# Shaping a minibinder against a pentapeptide repeat-containing protein

Target, a pentapeptide repeat-containing protein or one domain of it: MNLTDLNKILVEHKIWVESYRQNGSRAYLCGAYLCGADLRGADLRDADLRDADLRDANLCDANLGGANLRDANLSDANLSYANLPDRTYVIMGEKYYLQISNGESVRAGCQNHTAEEWRKFSKRDIANMDGKTALKFYPRLLDIIDFYLGKGERPEWLNEPDEEVEAA

Starting minibinder, 71 residues: SESFRPKRSPEELRRPVRDMVEGFLKDAPEDSAAIRRAADAGDLEALAAAAAVHGPGTEGFVRSLNFVLSQ

Predicted complex (target, then binder):
């Protein structure tokens, strides 16, 4: 990673934010590889970080208010004291790593899809992601999405009873 | 975690570059037709060149663009 270029981008972006967009330049970091980056205390307000790889980044004290994090990956990032954009949540303690970004994209483990896409997957689609573990977690994932983003449609196959091999 | 990755192909960069250009042109809507044409053609060197000939506002965009393209 070219730290000199990144630092210049961040300096110009801070000027852009503080000058009410009159001077400096917005950080356009769509698809940027920022894995492990030192972003402590960075002013990233309204930065364009769509699809950025922020795994393991140090974002302690960073200000991401208004940043576009759609499809970004914050897994294992240090977000202590960070300010996140509206409708953006990193959820710890579930079976899979969970991240909701800007009320739009939902990352669960290695899968990243819109909330709408998550609500339309077939049983086979979910099974192909991680087998029975994914199938068991999927209703809970939809509950989590509904809680943060509002209730939506669910696939009809969730109304089918799970296969239970019981002699009647 | 991974400590390195292969450089991305032009196809893999098409969407993030298109998004960067769209965001920049929304922020600075002045005539940037050369930037849009180069991005639409997928010609990353032409894109950097077109952005570099526009004033100070595009210098920052070129810096962001080159940072992403170099990865």
């Amino acid at each position: 990673m070219n730290l000199t270029d990144l630092n210049k981008i961040l300096v110009e972006h801070k000027i852009w934010v503080e000058s009410y967009r009159q001077n400096g330049s917005r950080a356009y970091l769509c698809g940027a590889y920022l894995c492990g980056a030192d972003l402590r205390g960075a002013d990233l307000r309204d930065a364009d970080l769509r699809d950025a790889d922020l795994r393991d980044a140090n974002l302690c004290d960073a200000n991401l208010g208004g940043a576009n994090l759609r499809d970004a990956n914050l897994s294992d990032a240090n977000l202590s004291y960070a300010n996140l954009p509206d409708r953006t949540y990193v959820i710890m303690g579930e079976k899979y790593y969970l991240q909701i970004s800007n009320g739009e994209s939902v990352r669960a483990g290695c899968q990243n899809h819109t909330a709408e896409e998550w609500r339309k997957f077939s049983k086979r689609d979910i099974a192909n992601m991680d087998g029975k573990t994914a199938l068991k977690f999927y209703p809970r994932l939809l509950d989590i999405i509904d809680f943060y983003l509002g209730k939506g449609e669910r696939p009809e196959w969730l109304n089918e009873p799970d296969e239970e091999v019981e002699a009647a | 975690s991974e400590s390195f990755r292969p450089k991305r192909s032009p196809e893999e960069l098409r969407r993030p570059v298109r998004d960067m250009v769209e965001g920049f042109l929304k922020d600075a809507p002045e005539d940037s037709a050369a930037i849009r044409r180069a991005a639409d053609a997928g010609d990353l060197e032409a894109l950097a060149a077109a952005a570099a000939v526009h004033g100070p506002g595009t210098e920052g965009f070129v810096r962001s663009l080159n940072f992403v393209l170099s990865q």

The target site has a helical edge, including L6, K8 and I9, and a broad surface of loops. One stretch presents Y28, C30 and Y33, while another carries the charged D48, R50, D51, R55 and D56. The binder meets this surface with helices 1 and 4 and its terminal loops.

All structures and binding effects here are computed, and none is measured in an experiment. Substitutions are always in the binder, and each design is built from and compared with the best so far, called the working design.

## 1. What do R8->S, R15->A, G60->Y and F67->Y do together?

Predicted affinity is far lower, and the starting design stays. Originally, binder R8 hydrogen-bonds to the backbone of target G31, binder R15 forms salt bridges with target D51 and D71, and binder G60 grazes target S25. Binder F67 nestles among target M1, L6, I9, L29 and L34. Losing salt bridges or burying a hydroxyl in that greasy pocket could each hurt, but the variant cannot be placed reliably, so the cause is unresolved.

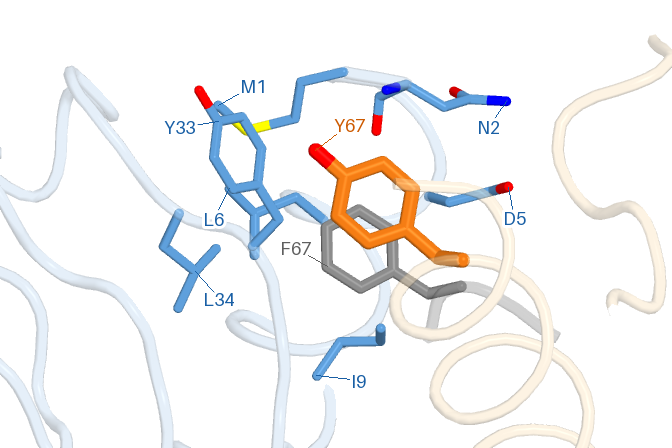
Binder F67->Y laid onto the earlier pose, with the old side chain gray, the new one orange and target residues, including M1, L6, I9 and L34, blue. In every panel, a dashed line is a polar contact in that particular model; the text follows the consensus of the predictions, so the two can differ.

## 2. How does a design with S1->Y, R5->S, F61->Y and R63->Q fare?

It comes out far behind in the prediction, with no dependable bound arrangement. Binder S1 has no lasting contact to lose, but binder R5, F61 and R63 rest against target Y33, Y28 and the K8/I9 pair, respectively. Shorter or chemically different side chains may disturb this packing, though no single substitution can be blamed.

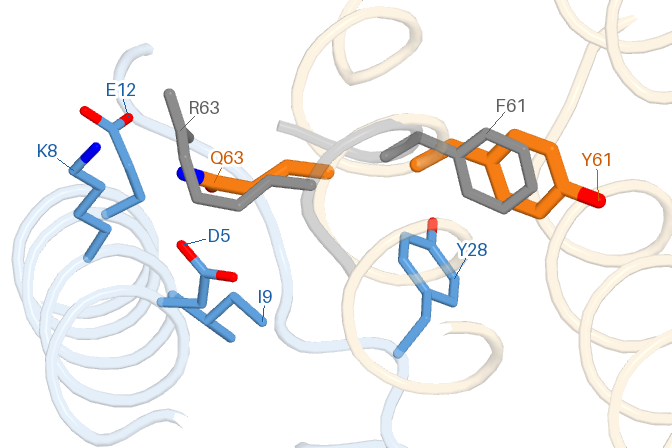
Binder R63->Q and F61->Y, with target K8, I9, E12 and Y28.

## 3. What follows from R15->H and D27->T?

Computed binding goes down, and the binder's placement becomes uncertain. In the working design, both helix 1 residues meet opposite charges: R15 pairs with target D51 and D71, and D27 with target R26, besides hydrogen-bonding to target Y28. Histidine is mostly neutral and threonine uncharged, so weaker charge pairing is a plausible cause.

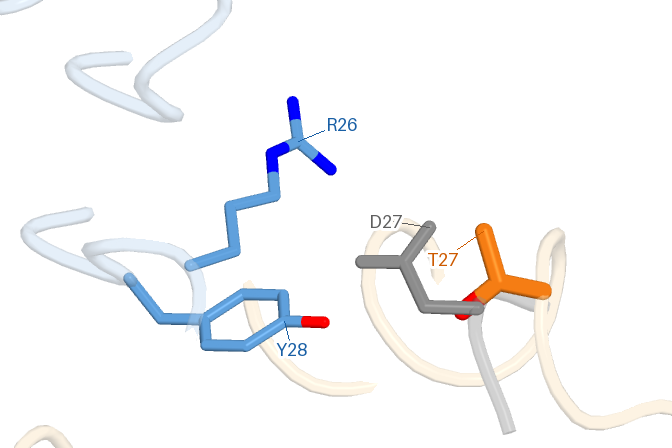
Binder D27->T, with target R26 and Y28.

## 4. Where do R5->W, M20->G, F67->S and Q71->G leave the binder?

Predicted affinity is much lower, and no trustworthy complex emerges. Beforehand, binder M20 covers target Y28 and C30, binder F67 fills the hydrophobic pocket, and binder R5 and Q71 lean on target Y33. Glycine and serine offer little nonpolar surface, so lost packing probably contributes, although the bulky tryptophan may also interfere.

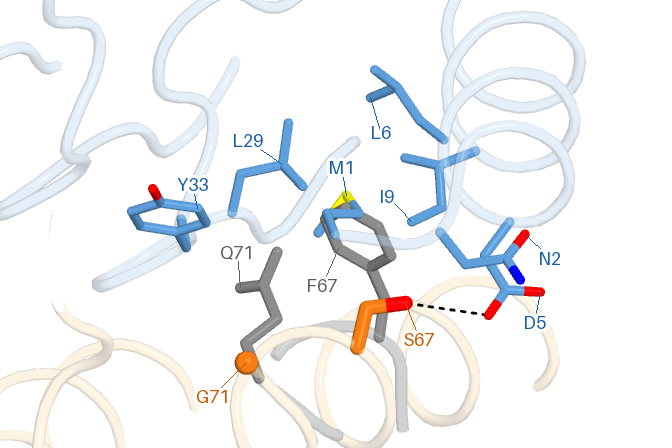
Binder F67->S and Q71->G, with target M1, L6, I9, L29 and Y33.

## 5. What is the effect of D19->E with V68->I?

The pair comes out behind in the prediction. In helix 1, E19 keeps the contact with target C30 and the backbone hydrogen bond to target R50, but stops packing against R50 and sits near the negative target D51. Binder M20 also loses target C30, while binder I68 touches target A32 as valine does. Repulsion of the longer acid is a reasonable guess, though V68->I may share the cost.

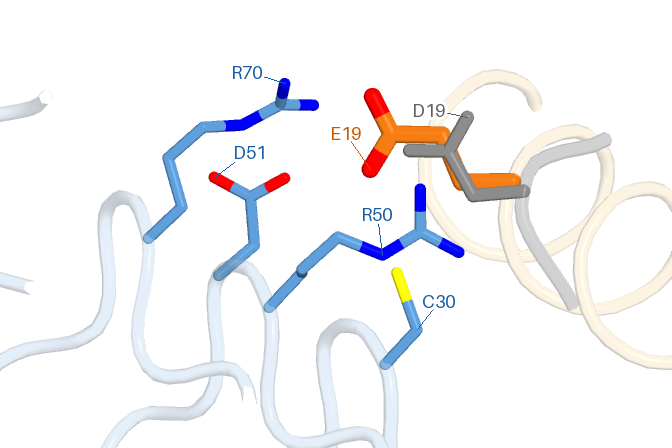
Binder D19->E, with target C30, R50 and D51.

## 6. What does Q71->W do at the binder's C-terminus?

Computed binding goes down. Glutamine lies against target Y33 and hydrogen-bonds to its backbone. Tryptophan keeps that packing and reaches target M1, but loses the hydrogen bond. The added nonpolar contact apparently does not repay the change at this spot.

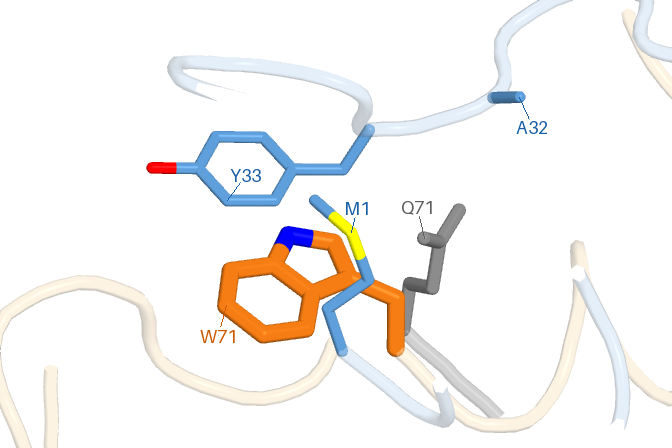
Binder Q71->W, with target M1, A32 and Y33.

## 7. How does S64->N in helix 4 compare?

Predicted affinity is about the same, and serine stays. Asparagine gives up the hydrogen bond to the backbone of target Y28, still touches that residue and adds target I9. Binder D27 also settles against target Y28. The new packing seems to offset the lost bond.

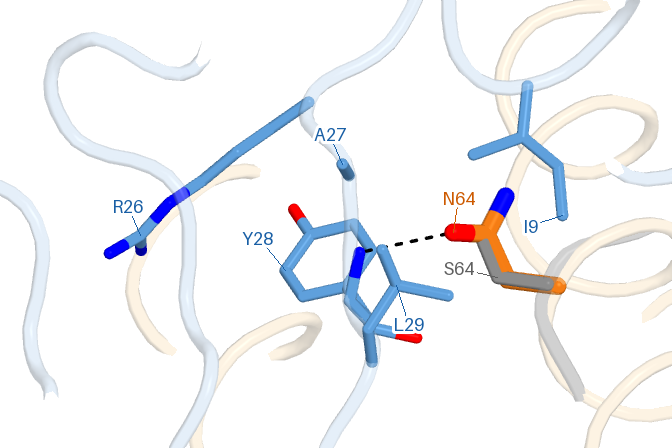
Binder S64->N, with target I9, Y28 and L29.

## 8. What happens with R5->I and F61->E?

Computed binding drops sharply, leaving no reliable pose. The original binder R5 lies against target Y33, and binder F61 against target Y28. Placing a carboxylate where an aromatic ring packs is probably costly, but isoleucine also lacks arginine's reach and charge, and the effects cannot be separated.

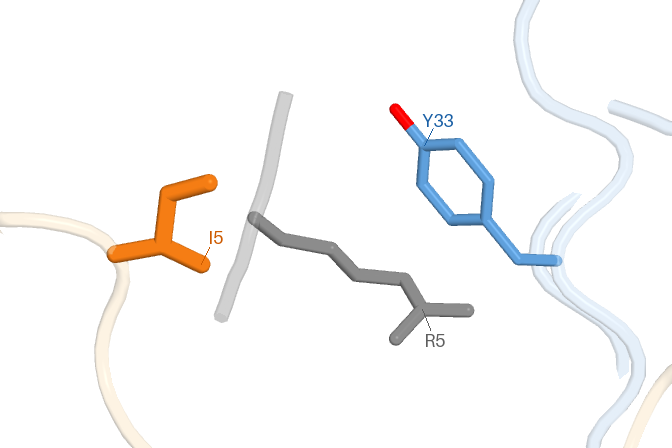
Binder R5->I laid onto the earlier pose, with target Y33.

## 9. What does K26->E in helix 1 do?

The prediction is essentially level, and the substitution is not kept. Neither lysine nor glutamate holds a contact with the target here, which may be why reversing the charge matters so little.

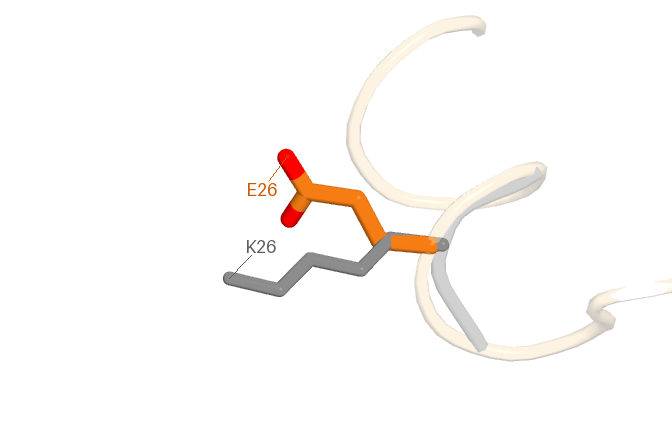
Binder K26->E, with no target residue close enough to draw.

## 10. How does I35->V in helix 2 fare?

It comes out ahead in the prediction and becomes the working design. Neither side chain has a steady partner on the target, so the contacts do not explain the gain. Removing a methyl group might adjust how the binder's own helices fit together.

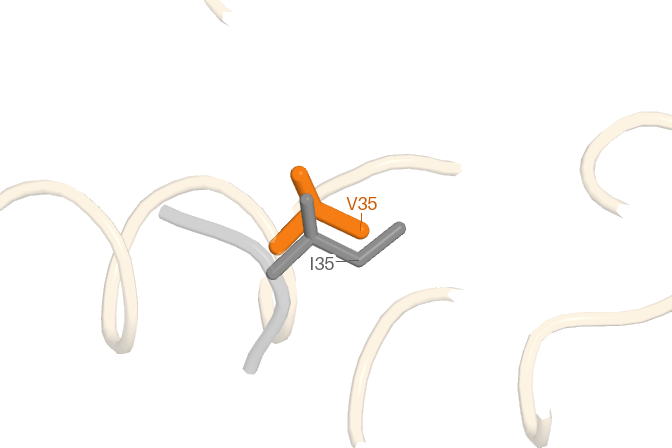
Binder I35->V, with no target residue nearby.

## 11. What comes of S32->L?

Predicted affinity is far lower, and the complex can no longer be modelled with confidence. This binder loop serine has no regular target contact, so the cause is unclear. A large hydrophobic residue may disfavor the shape of the loop leading into helix 2.

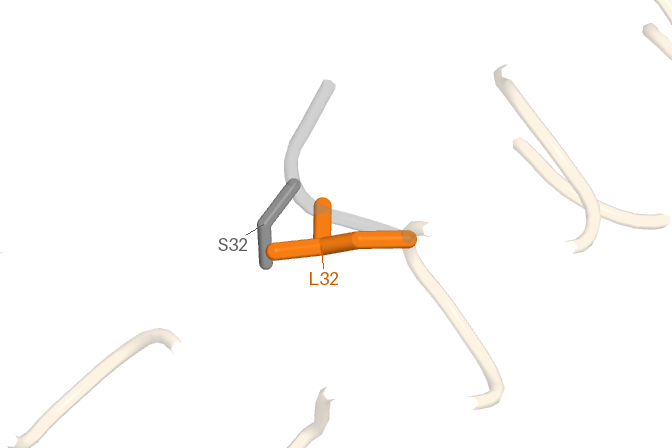
Binder S32->L, with no target residue in drawing range.

## 12. What do G23->L, S32->N, R37->E and A48->Q do together?

Computed binding goes up, and all four join the working design. In helix 1, glycine only skims target R26, Y28 and R50, whereas leucine sits against target R26, Y28 and D48. Binder D19 loses its contact with target C30, and the other substituted positions stay off the interface. Leucine covering the tyrosine ring is the most visible explanation, though it is not tested alone. Binder position 32 accepts polar asparagine, at least in this company.

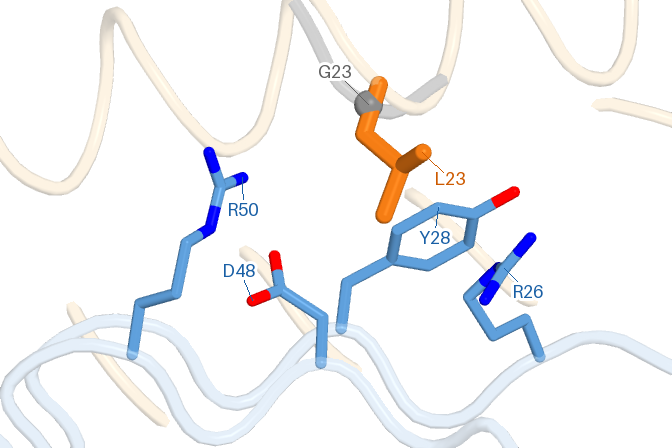
Binder G23->L, with target R26, Y28, D48 and R50.

## 13. How does M20->D in helix 1 compare?

It falls far behind in the prediction. Aspartate still touches target Y28 and C30 and even adds a hydrogen bond to the C30 backbone. However, it brings negative charge near target D48, and binder D27 stops packing against target Y28. Repulsion and the cost of stripping water from a carboxylate likely outweigh the new bond.

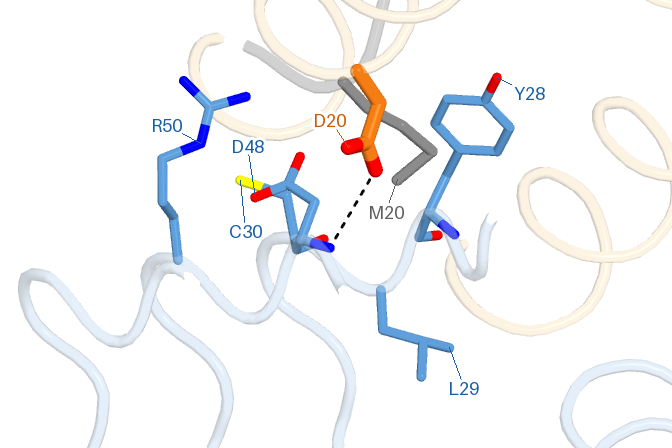
Binder M20->D, with target Y28, C30 and D48.

## 14. What does R63->Q do on its own?

Computed binding holds about steady, and arginine stays. Glutamine lies against target K8 and I9 just as arginine does, while binder F67 gains contact with target D5. The positive charge thus seems dispensable, which hints that the loss in design 2 involves its other substitutions.

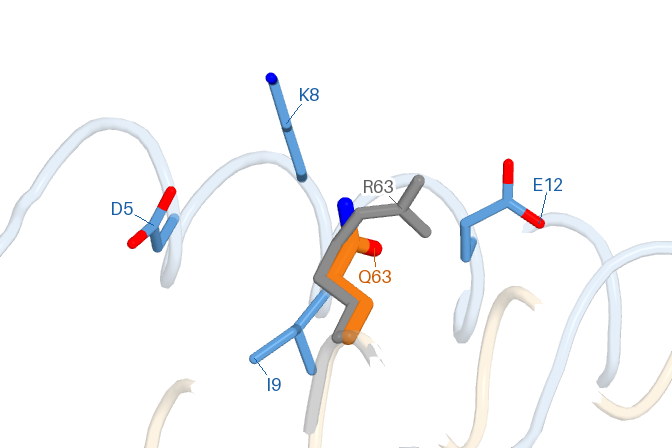
Binder R63->Q, with target D5, K8, I9 and E12.

## 15. What follows from R5->N, R8->H, L23->V and R63->F?

Predicted affinity is much lower, with no credible placement on the target. Every replaced residue has a partner: R5 meets target Y33, R8 the target G31 backbone, L23 the patch around target Y28, and R63 target K8 and I9. Shorter side chains may fail to reach, and a rigid ring may fit poorly, but their shares are unknown.

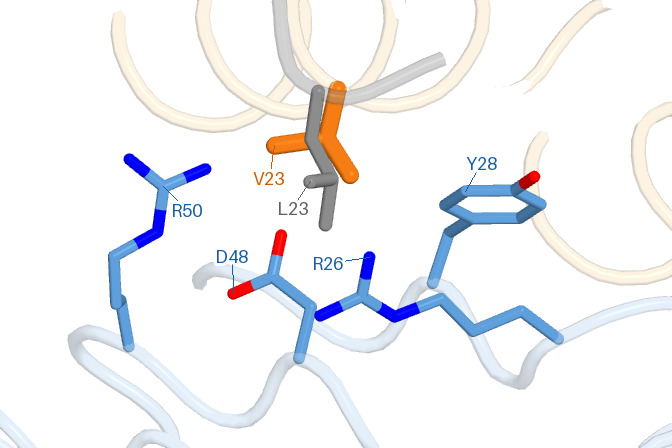
Binder L23->V, with target R26, Y28, D48 and R50.

## 16. Where do F4->V and R15->I leave the binder?

It comes out behind in the prediction. Binder R15 has a salt bridge to target D51, whereas isoleucine finds no lasting partner. In the N-terminal loop, V4 merely brushes target Y33 and R55, where F4 has no steady contact. The missing salt bridge is the likelier cause, consistent with designs 1 and 3, though none of these changes R15 alone.

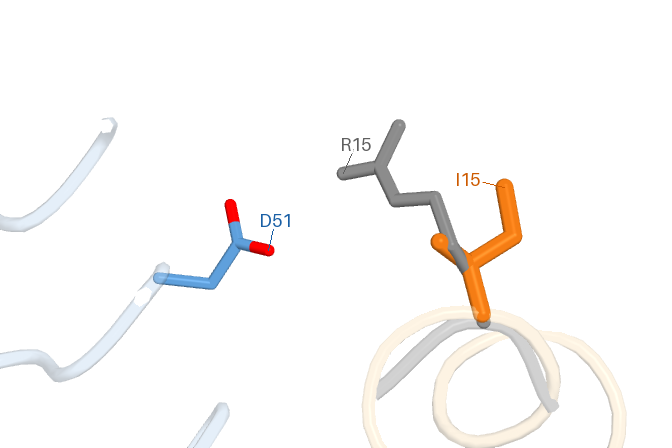
Binder R15->I, with target D51.

## 17. What is the effect of P29->Q with L44->F?

Predicted affinity is higher, and both enter the working design. Neither binder position, 29 in a loop or 44 in helix 3, steadily touches the target before or after. Elsewhere, binder R5 gains contact with target R55, and binder R8 a hydrogen bond to the backbone of target D51. A shift within the binder may seat its N-terminal loop better, with either substitution or both responsible.

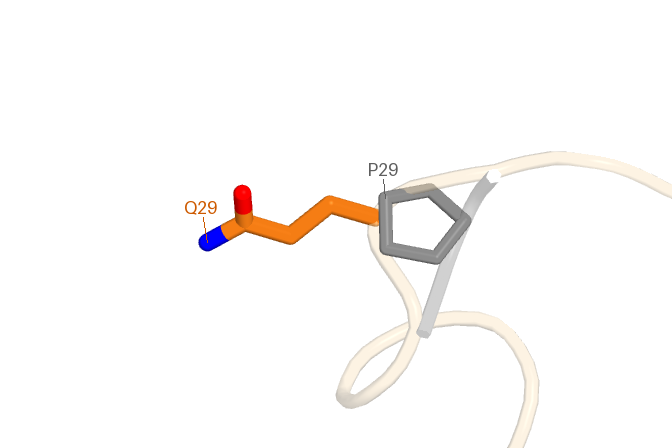
Binder P29->Q, with no target residue near enough to show.

## 18. What happens with L23->G, K26->E, A33->E and A51->V?

Computed binding goes down. Leucine's packing against target R26, Y28 and D48 gives way to glancing contact with target Y28 and R50, while the other substituted positions remain off the interface. The contacts gained in design 17 disappear and binder V68 loses target L29, although binder D19 regains target C30. Since K26->E alone changes little, this result and design 12 point toward a role for L23 without isolating it.

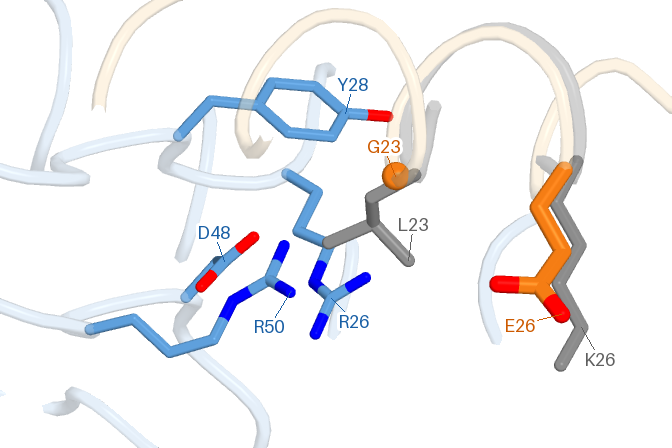
Binder L23->G and K26->E, with target R26, Y28, D48 and R50.

## 19. How does a design with A28->I and S70->A fare?

It roughly ties in the prediction, and neither substitution is kept. These positions in helices 1 and 4 have no persistent target contact in either form. Binder R63 comes near the similarly charged target K8, with no evident net cost.

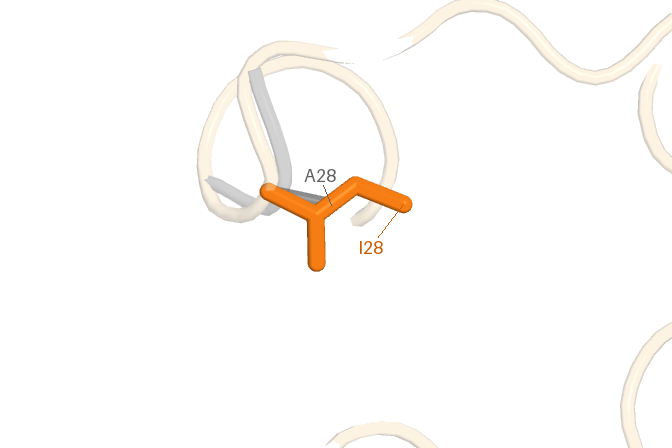
Binder A28->I, with no target residue close by.

## The resulting binder and what the target asks of it

Design 17 is the best overall and comes out far ahead of the start in the prediction, with a confidently modelled interface. It carries G23->L, P29->Q, S32->N, I35->V, R37->E, L44->F and A48->Q.

Final sequence: SESFRPKRSPEELRRPVRDMVELFLKDAQEDNAAVREAADAGDFEALQAAAAVHGPGTEGFVRSLNFVLSQ

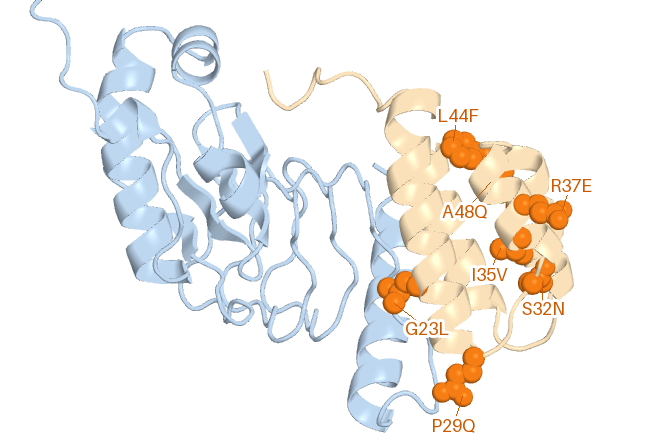
The whole final complex, with the target pale blue, the binder pale orange and side chains that differ from the start as orange spheres.

The predictions favor a hydrophobic cover over target Y28, supplied by binder M20, L23, F24 and F61. Beside it, they favor nonpolar F67 in the pocket around target L6, I9 and L34, with binder V68 against target L29 and A32 and binder P16 against target C30 and G31. Much of this evidence comes from combined substitutions, with M20 the clearest individual case.

Around that core, the favored designs keep complementary charges: binder R15 with target D51, D27 with target R26 and, in the final model, R5 with target D56. Binder R8 and S64 hydrogen-bond to the target backbone, and glutamine is preferred to tryptophan at binder position 71. Position 63 tolerates glutamine, and position 64 asparagine.

The predictions disfavor an acid at binder position 20, near target D48, and probably also a longer acid at 19 or a charge at 61. Designs that shrink the core side chains or remove the salt bridges fall behind as well. Positions away from the target matter too: valine is favored over isoleucine at 35, and loop position 32 does better with a small polar residue than with leucine.